# Tuning a helical minibinder against a Planctomycetia adenylate cyclase

The target, an adenylate cyclase from Planctomycetia (possibly a single domain of it): MSASSSSSDFVSSAEPSCNIELKARIASLDSARETAQGVADERLPDQHQIDTYFRCESGRLKLREIVGERAELIAYERPDQKSAKTSRYYVVPVDSPQRLKEALTMTLGVRGIVDKRREIYLHKNVRIHLDRVSQLGTFLEFEAVLGKGYDEATSAEFVRELRSRFAIEDPDLIDHSYGDMLAKDGRAASR

The 64-residue starting binder: RRRRRRSIEELLAAIANASYGPINRIMVEVLEELMRDADGDPDAEILIRILLEAMLNAIRRRRR

The predicted pose of the binder on its target:
């Protein structure tokens, strides 16, 4: 009946999520927002997300704090196949994010902290994220959630159509996480 | 090396034994709280297992 919390719901199944994902740097949030509003079926509330990435030898581990709302521990398990599109991830709600963050910082260490403001638009089975990321700039992300009437071919077509509408070119594409971007630039934890 | 099949209880005990002093008490309390937040969800238990193995490996590397 009622919609559950949005940021973790597309991972509600026990089976691995199969997503078609695209991330790109964009020059103008205002322009991207106009395009998103033109294609969106629905706009969800904006989120202020603070993601703390911990050092982890296999996969990625982060604590996401959705400021004023909730916190979640998120893990990405590497699949047997080495494809970015088939990563499994799991989400655990966290009531005491500061205590957990302290414990993980002391044992694992922090790899980087990503502070972003995210606008969320829905178009069919695609989540369109417009991100203003501190120290990195502005980005666009599509996440097409496969399953329940949406197969890979159809979803790839939706993503390709959206990419065209947002005028995303190959040089704009990013194939790694914001946490990786901060670590590579040596700007992790520089605030 | 294959490390599957360790129970969460076994991993918690290993972390507590590998961590000395005041921090192991705080870690156990925080991890037990996280397990309560997971509320028996099988997917959450997989995440917690991954987390505990990562913490244990990190602690052991520092102890050498």
């Amino acid at each position: 009946m009622s919609a559950s919390s949005s940021s973790s719901d597309f991972v509600s199944s026990a089976e691995p999520s199969c997503n078609i994902e695209l991330k790109a740097r964009i020059a103008s949030l205002d322009s991207a927002r106009e395009t998103a509003q033109g294609v969106a079926d629905e706009r969800l509330p904006d989120q202020h997300q603070i993601d703390t990435y911990f050092r982890c030898e296999s996969g990625r581990l982060k604590l996401r704090e959705i400021v004023g709302e909730r916190a979640e521990l998120i893990a990405y398990e590497r699949p047997d196949q080495k494809s970015a599109k088939t990563s499994r991830y799991y989400v655990v709600p966290v009531d005491s994010p500061q205590r957990l963050k302290e414990a993980l910082t002391m044992t694992l260490g922090v790899r980087g902290i990503v502070d972003k403001r995210r606008e969320i638009y829905l178009h069919k089975n695609v989540r369109i994220h417009l991100d203003r990321v501190s120290q990195l700039g502005t980005f666009l992300e599509f996440e097409a959630v496969l399953g329940k009437g949406y197969d890979e071919a159809t979803s790839a077509e939706f993503v390709r159509e959206l990419r065209s509408r947002f005028a995303i070119e190959d040089p704009d594409l990013i194939d790694h996480s914001y946490g990786d971007m901060l670590a590579k630039d040596g700007r992790a934890a520089s605030r | 090396r294959r490390r599957r099949r360790r129970s969460i209880e076994e991993l918690l005990a290993a972390i507590a034994n590998a961590s000395y002093g005041p921090i192991n008490r705080i870690m156990v309390e925080v991890l037990e709280e996280l397990m309560r937040d997971a509320d028996g969800d099988p997917d959450a238990e997989i995440l917690i297992r991954i987390l505990l193995e990562a913490m244990l490996n990190a602690i052991r590397r520092r102890r050498r």

The site combines a target helix running from Arg99 to Leu108, strands carrying Leu73 to Ala75 and Tyr90 to Pro93, and loops around Ala14, Glu57 and Asp95. All structures and binding effects here are computed, not measured. Each round is compared with the reference, the best design so far. That is initially the starting binder, which has no reliably predicted pose.

Round 1. The replacements p.Asp37Asn and p.Ala38Thr, both in binder helix 2, amount to a neutral change in predicted binding. One removes a negative charge and the other adds a small polar branch, but the binder still finds no settled position, so there are no contacts to interpret. Neither is kept.

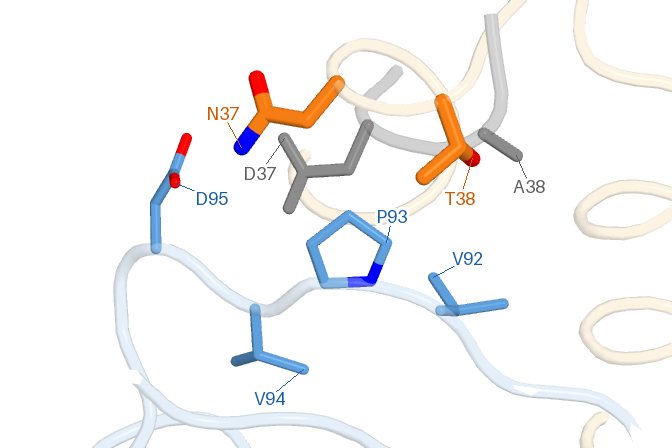
The p.Asp37Asn and p.Ala38Thr replacements near target Val92 to Asp95, with old side chains gray, new ones orange and target residues blue. Dashes in these pictures mark polar contacts in a single prediction; only those that persist from model to model count as bonds in the text.

Round 2. With p.Val30Ala in helix 2 and p.Ala54Glu in helix 3, the binder is predicted to hold the target far more tightly. A clear pose appears. Ala30 rests against target Arg99 and Leu100, while Glu54 lies against target Cys56 and hydrogen bonds to the backbone of Glu57 and Ser58 and to the Ser58 side chain. The smaller residue may let the helices approach while the carboxylate anchors the loop, though their contributions cannot be separated. This becomes the reference.

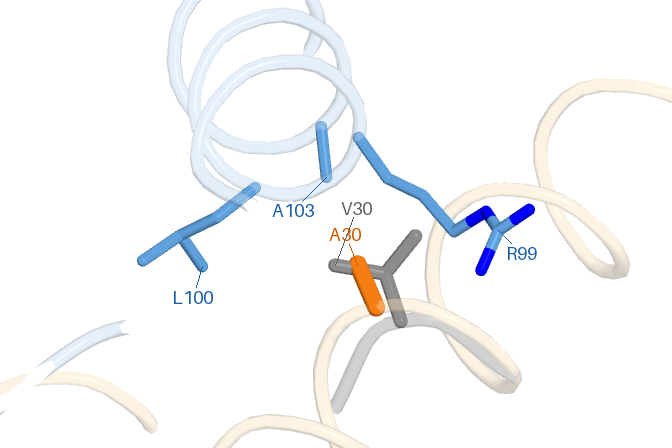
The p.Val30Ala replacement beside target Arg99, Leu100 and Ala103.

Round 3. When helix 3 takes p.Ile46Tyr and p.Glu54His, predicted binding suffers. Tyr46 meets target Tyr90 just as isoleucine did. His54 still touches target Cys56 but makes none of the glutamate's hydrogen bonds, and binder Ile26 loses contact with target Met106. The missing bonds are a plausible cause, and the reference stands.

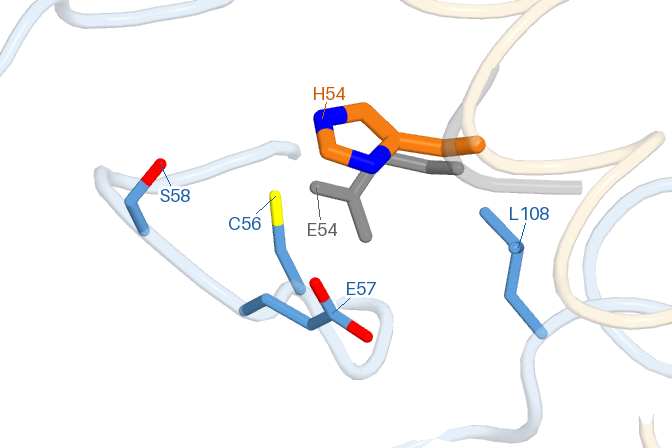
The p.Glu54His replacement beside target Cys56, Glu57, Ser58 and Leu108.

Round 4. Against the reference, p.Ile26Leu in helix 2 with p.Glu54Phe and p.Met55Leu in helix 3 is predicted to make a far poorer binder. No dependable pose remains. Ile26 had leaned on target Glu102 and Met106, and Met55 on Leu104, Thr107 and Leu108. Both leucines preserve hydrophobic character, whereas phenylalanine cannot reproduce the hydrogen bonds of Glu54, making it the likeliest suspect. All three are dropped.

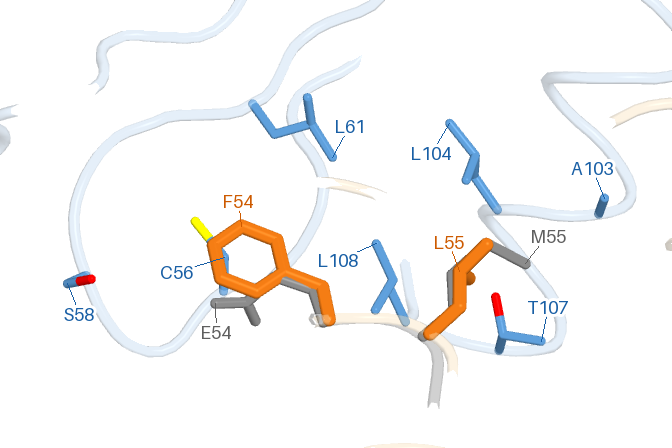
The p.Glu54Phe and p.Met55Leu replacements among target Cys56, Ser58, Leu104, Thr107 and Leu108.

Round 5. If p.Ala44Gln, p.Ile46Ala and p.Leu51Gln enter helix 3, the computed verdict is severe impairment. The original residues met target Val92, Tyr90 and Leu104, respectively, and the variant has no trustworthy placement. Two polar amides and a shortened side chain probably strip too much from this hydrophobic surface. The reference is unchanged.

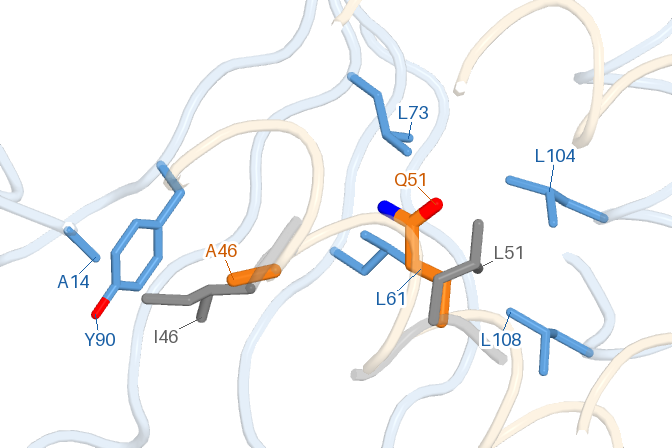
The p.Leu51Gln and p.Ile46Ala replacements, laid onto the earlier design's pose, near target Leu73, Tyr90 and Leu104.

Round 6. For p.Ile23Met in helix 2 and p.Asp43Met in helix 3, the prediction is an improvement. Position 23 keeps its contact with target Met106. Asp43 had touched target Ala14 and Tyr90, and Met43 extends that reach to Ser13, Glu15 and Pro16. Broader packing could help, as could removing a negative charge near Glu15, but neither replacement is tested alone. Both join the reference.

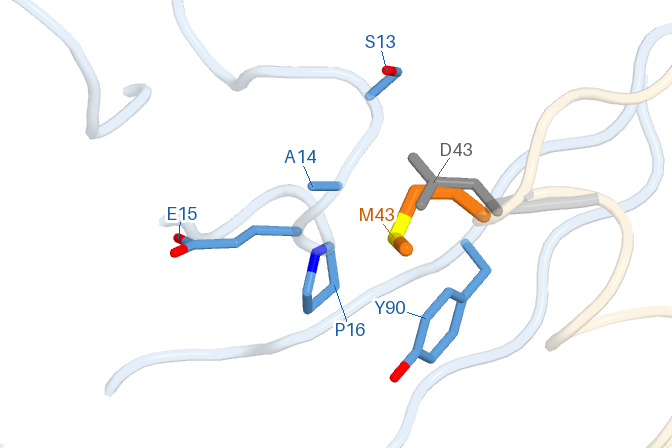
The p.Asp43Met replacement beside target Ser13 to Pro16 and Tyr90.

Round 7. Carrying p.Ile26Thr and p.Ala30Tyr in helix 2 and p.Ala44Trp in helix 3, the binder is expected to bind much more loosely. The modelled pose dissolves. In the reference, Ile26 covers target Glu102, Ala103 and Met106, Ala30 sits against Arg99 and Leu100, and Ala44 against Val92. Large rings probably do not fit where methyl groups sufficed, and threonine offers less nonpolar surface than isoleucine. None is retained.

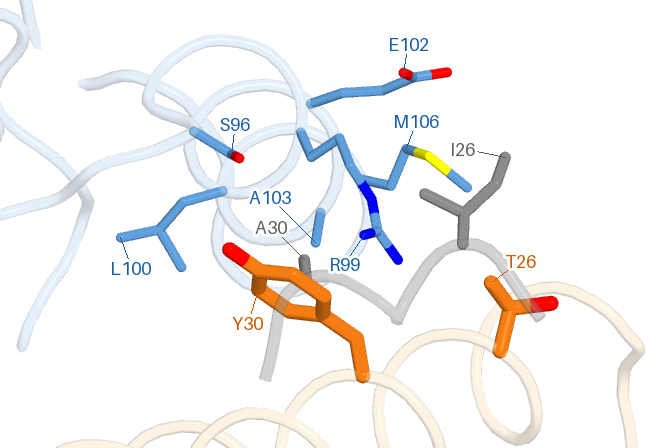
The p.Ala30Tyr and p.Ile26Thr replacements along target Arg99, Leu100, Glu102, Ala103 and Met106.

Round 8. With p.Ala38Glu in helix 2 plus p.Ile48Thr and p.Arg62Lys in helix 3, computed binding suffers badly. The binder can no longer be placed with confidence. Ala38 and Ile48 only grazed target Val92, but Arg62 lay against target Thr107 and hydrogen bonded to the backbone of Met106 and Thr107. Lysine keeps the charge without arginine's broad array of hydrogen bond donors. That may matter, as may the added polarity near Val92. The reference stays.

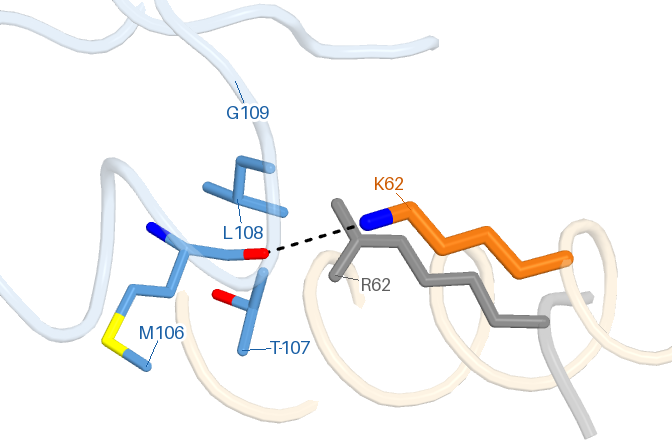
The p.Arg62Lys replacement beside target Met106 to Gly109.

Round 9. Compared with the reference, p.Ala38Val in helix 2 and p.Met55Val in helix 3 leave a much weaker predicted binder. Val38 makes fuller contact with target Val92, but Val55 reaches only Thr107 and Leu108, losing Leu104. Binder Asp37 also parts from target Pro93 and Val94, and binder Ala44 from Val92. Valine may be too short at 55, or its extra bulk at 38 may push neighbors away. The pair is discarded.

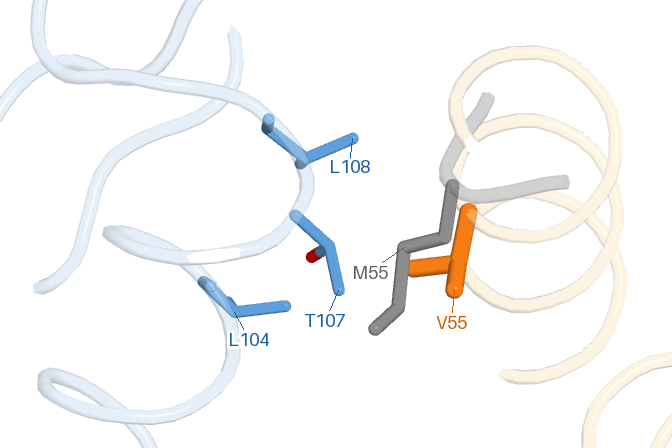
The p.Met55Val replacement facing target Leu104, Thr107 and Leu108.

Round 10. Introducing p.Glu54Ser and p.Ala58Val into helix 3 brings a large predicted impairment. Ser54 merely brushes target Cys56 and Leu108, and the hydrogen bonds to target Glu57 and Ser58 are gone. Binder Val58 skims target Thr107 and Leu108 as lightly as alanine did. Serine is polar, but it seems to lack the reach and acceptor pattern this loop calls for. Neither replacement goes forward.

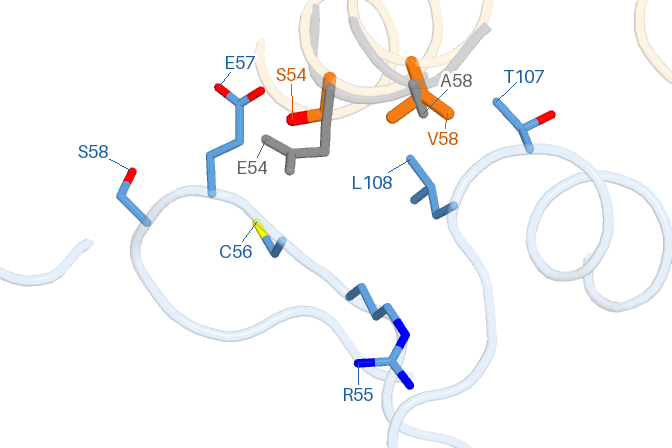
The p.Glu54Ser and p.Ala58Val replacements near target Cys56, Glu57, Ser58, Thr107 and Leu108.

Round 11. The helix 3 pair p.Ile50Val and p.Leu51Lys is a major setback in the prediction. No credible pose survives. Ile50 had only a glancing contact with target Ser58, while Leu51 pressed against target Leu104. Placing a charge against that leucine is probably costlier than trimming a peripheral methyl group. The reference holds.

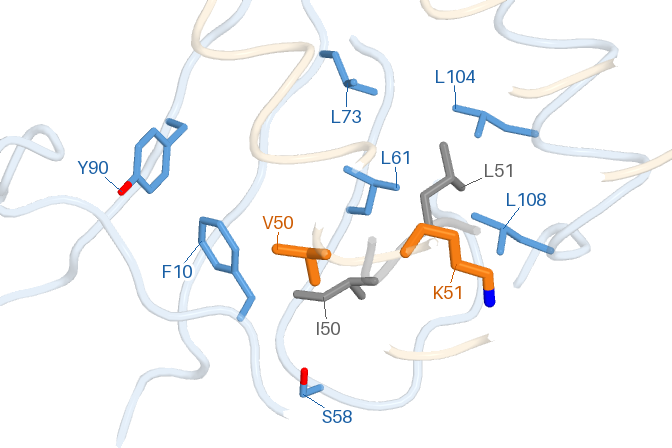
The p.Leu51Lys and p.Ile50Val replacements near target Ser58, Leu61, Leu73 and Leu104.

Round 12. With p.Leu47Asp and p.Glu54Ile in helix 3, the binder is modelled as binding far more loosely. Its position becomes uncertain. Leu47 had nestled among target Leu73, Ile74, Ala75, Tyr90, Val91 and Val92, a largely nonpolar strand surface ill suited to a carboxylate. Isoleucine at 54, meanwhile, cannot hydrogen bond to the target's Glu57 loop. Either could explain the result, and both are set aside.

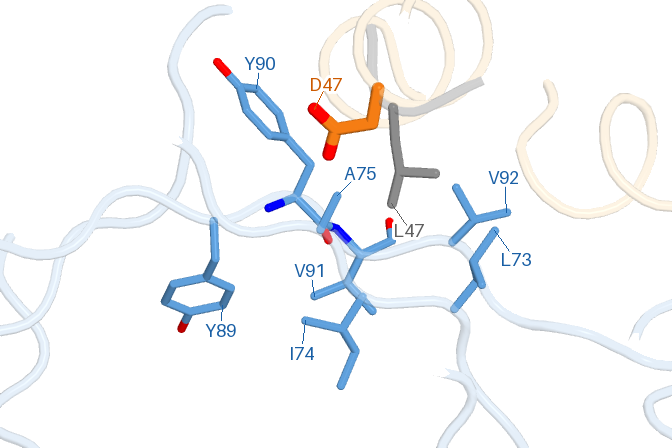
The p.Leu47Asp replacement, laid onto the earlier design's pose, against target Leu73 to Ala75 and Tyr89 to Val92.

Round 13. After p.Ile46Val, p.Leu51Gln and p.Ala58Met in helix 3, predicted binding falls sharply. Again there is no reliable pose. Ile46 had met target Tyr90, Leu51 had met Leu104, and Ala58 lay just within reach of Thr107 and Leu108. Gln51 is shared with round 5, which suggests that polarity is unwelcome there, although the accompanying replacements leave this unproven. The reference remains.

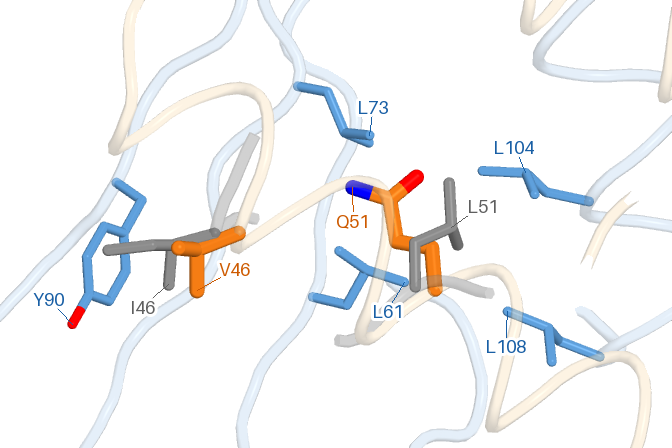
The p.Leu51Gln and p.Ile46Val replacements, laid onto the earlier design's pose, near target Leu73, Tyr90 and Leu104.

Round 14. Together, p.Arg6Met in a loop, p.Glu33Asp in helix 2 and p.Met43Thr in helix 3 are predicted to give a better binder. Position 6 makes no lasting target contact before or after. Asp33 keeps the salt bridge to target Arg99 but loses the hydrogen bond to Ser96, and Thr43 retains only Ala14 from methionine's wider footprint. These contacts do not explain the gain, though they suggest that broad packing at 43 is dispensable. All three enter the reference.

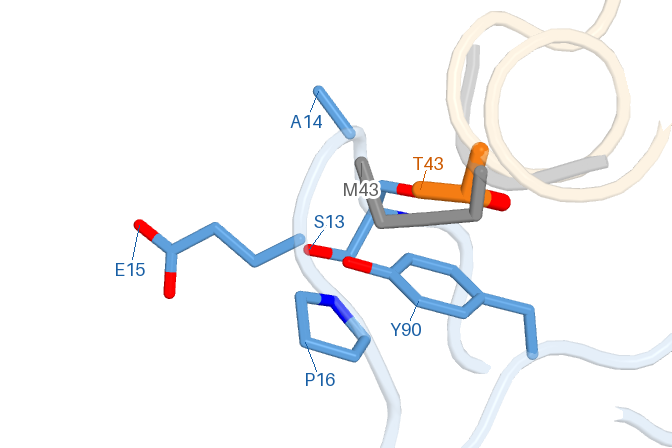
The p.Met43Thr replacement beside target Ser13 to Pro16 and Tyr90.

Round 15. If helix 3 receives p.Leu51Phe and p.Ile59Arg, the forecast is severe impairment. The binder loses its defined pose. Leu51 had sat against target Leu104 and Ile59 against Thr107. Phenylalanine is hydrophobic but may be too bulky, and arginine swaps a compact nonpolar contact for a long, charged chain. Neither is kept.

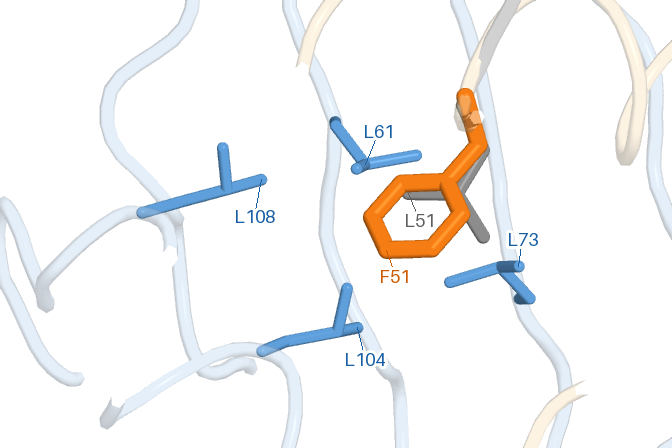
The p.Leu51Phe replacement among target Leu61, Leu73, Leu104 and Leu108.

The best design overall comes from round 14: RRRRRMSIEELLAAIANASYGPMNRIMVEALEDLMRDADGDPTAEILIRILLEEMLNAIRRRRR

It carries p.Arg6Met, p.Ile23Met, p.Val30Ala, p.Glu33Asp, p.Asp43Thr and p.Ala54Glu. Its interface is modelled with confidence, and its predicted binding is far better than that of the start.

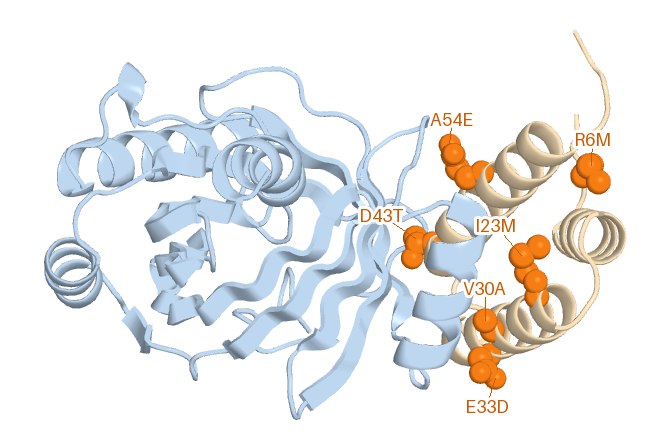
The final complex, with the target pale blue, the binder pale orange and side chains that differ from the start as orange spheres.

The predictions favor a hydrophobic center with well-fitted aliphatic side chains. Binder Leu47 covers the target strands, Leu34 meets target Leu73, Val92 and Leu100, and Leu51 and Met55 share target Leu104. Around them, binder Met23, Ile26 and Ile59 line the target helix, and Ile46 meets target Tyr90. Alanine appears to suit the close approaches at binder positions 30 and 44, while position 43 accepts either of the uncharged residues tried.

At the rim, the models favor specific polar partners. Binder Glu54 hydrogen bonds to the loop at target Glu57 and Ser58, and every variant that replaces it fares worse. Binder Arg62 engages the backbone of target Met106 and Thr107, and salt bridges join binder Asp33 to target Arg99 and binder Arg61 to target Glu57.

Since the replacements came in groups, the cautions are inferences. The predictions argue against charge at binder position 47, polar or aromatic residues at 51, shorter branched side chains at 55, large rings at 30 and 44, and giving up Glu54 or Arg62.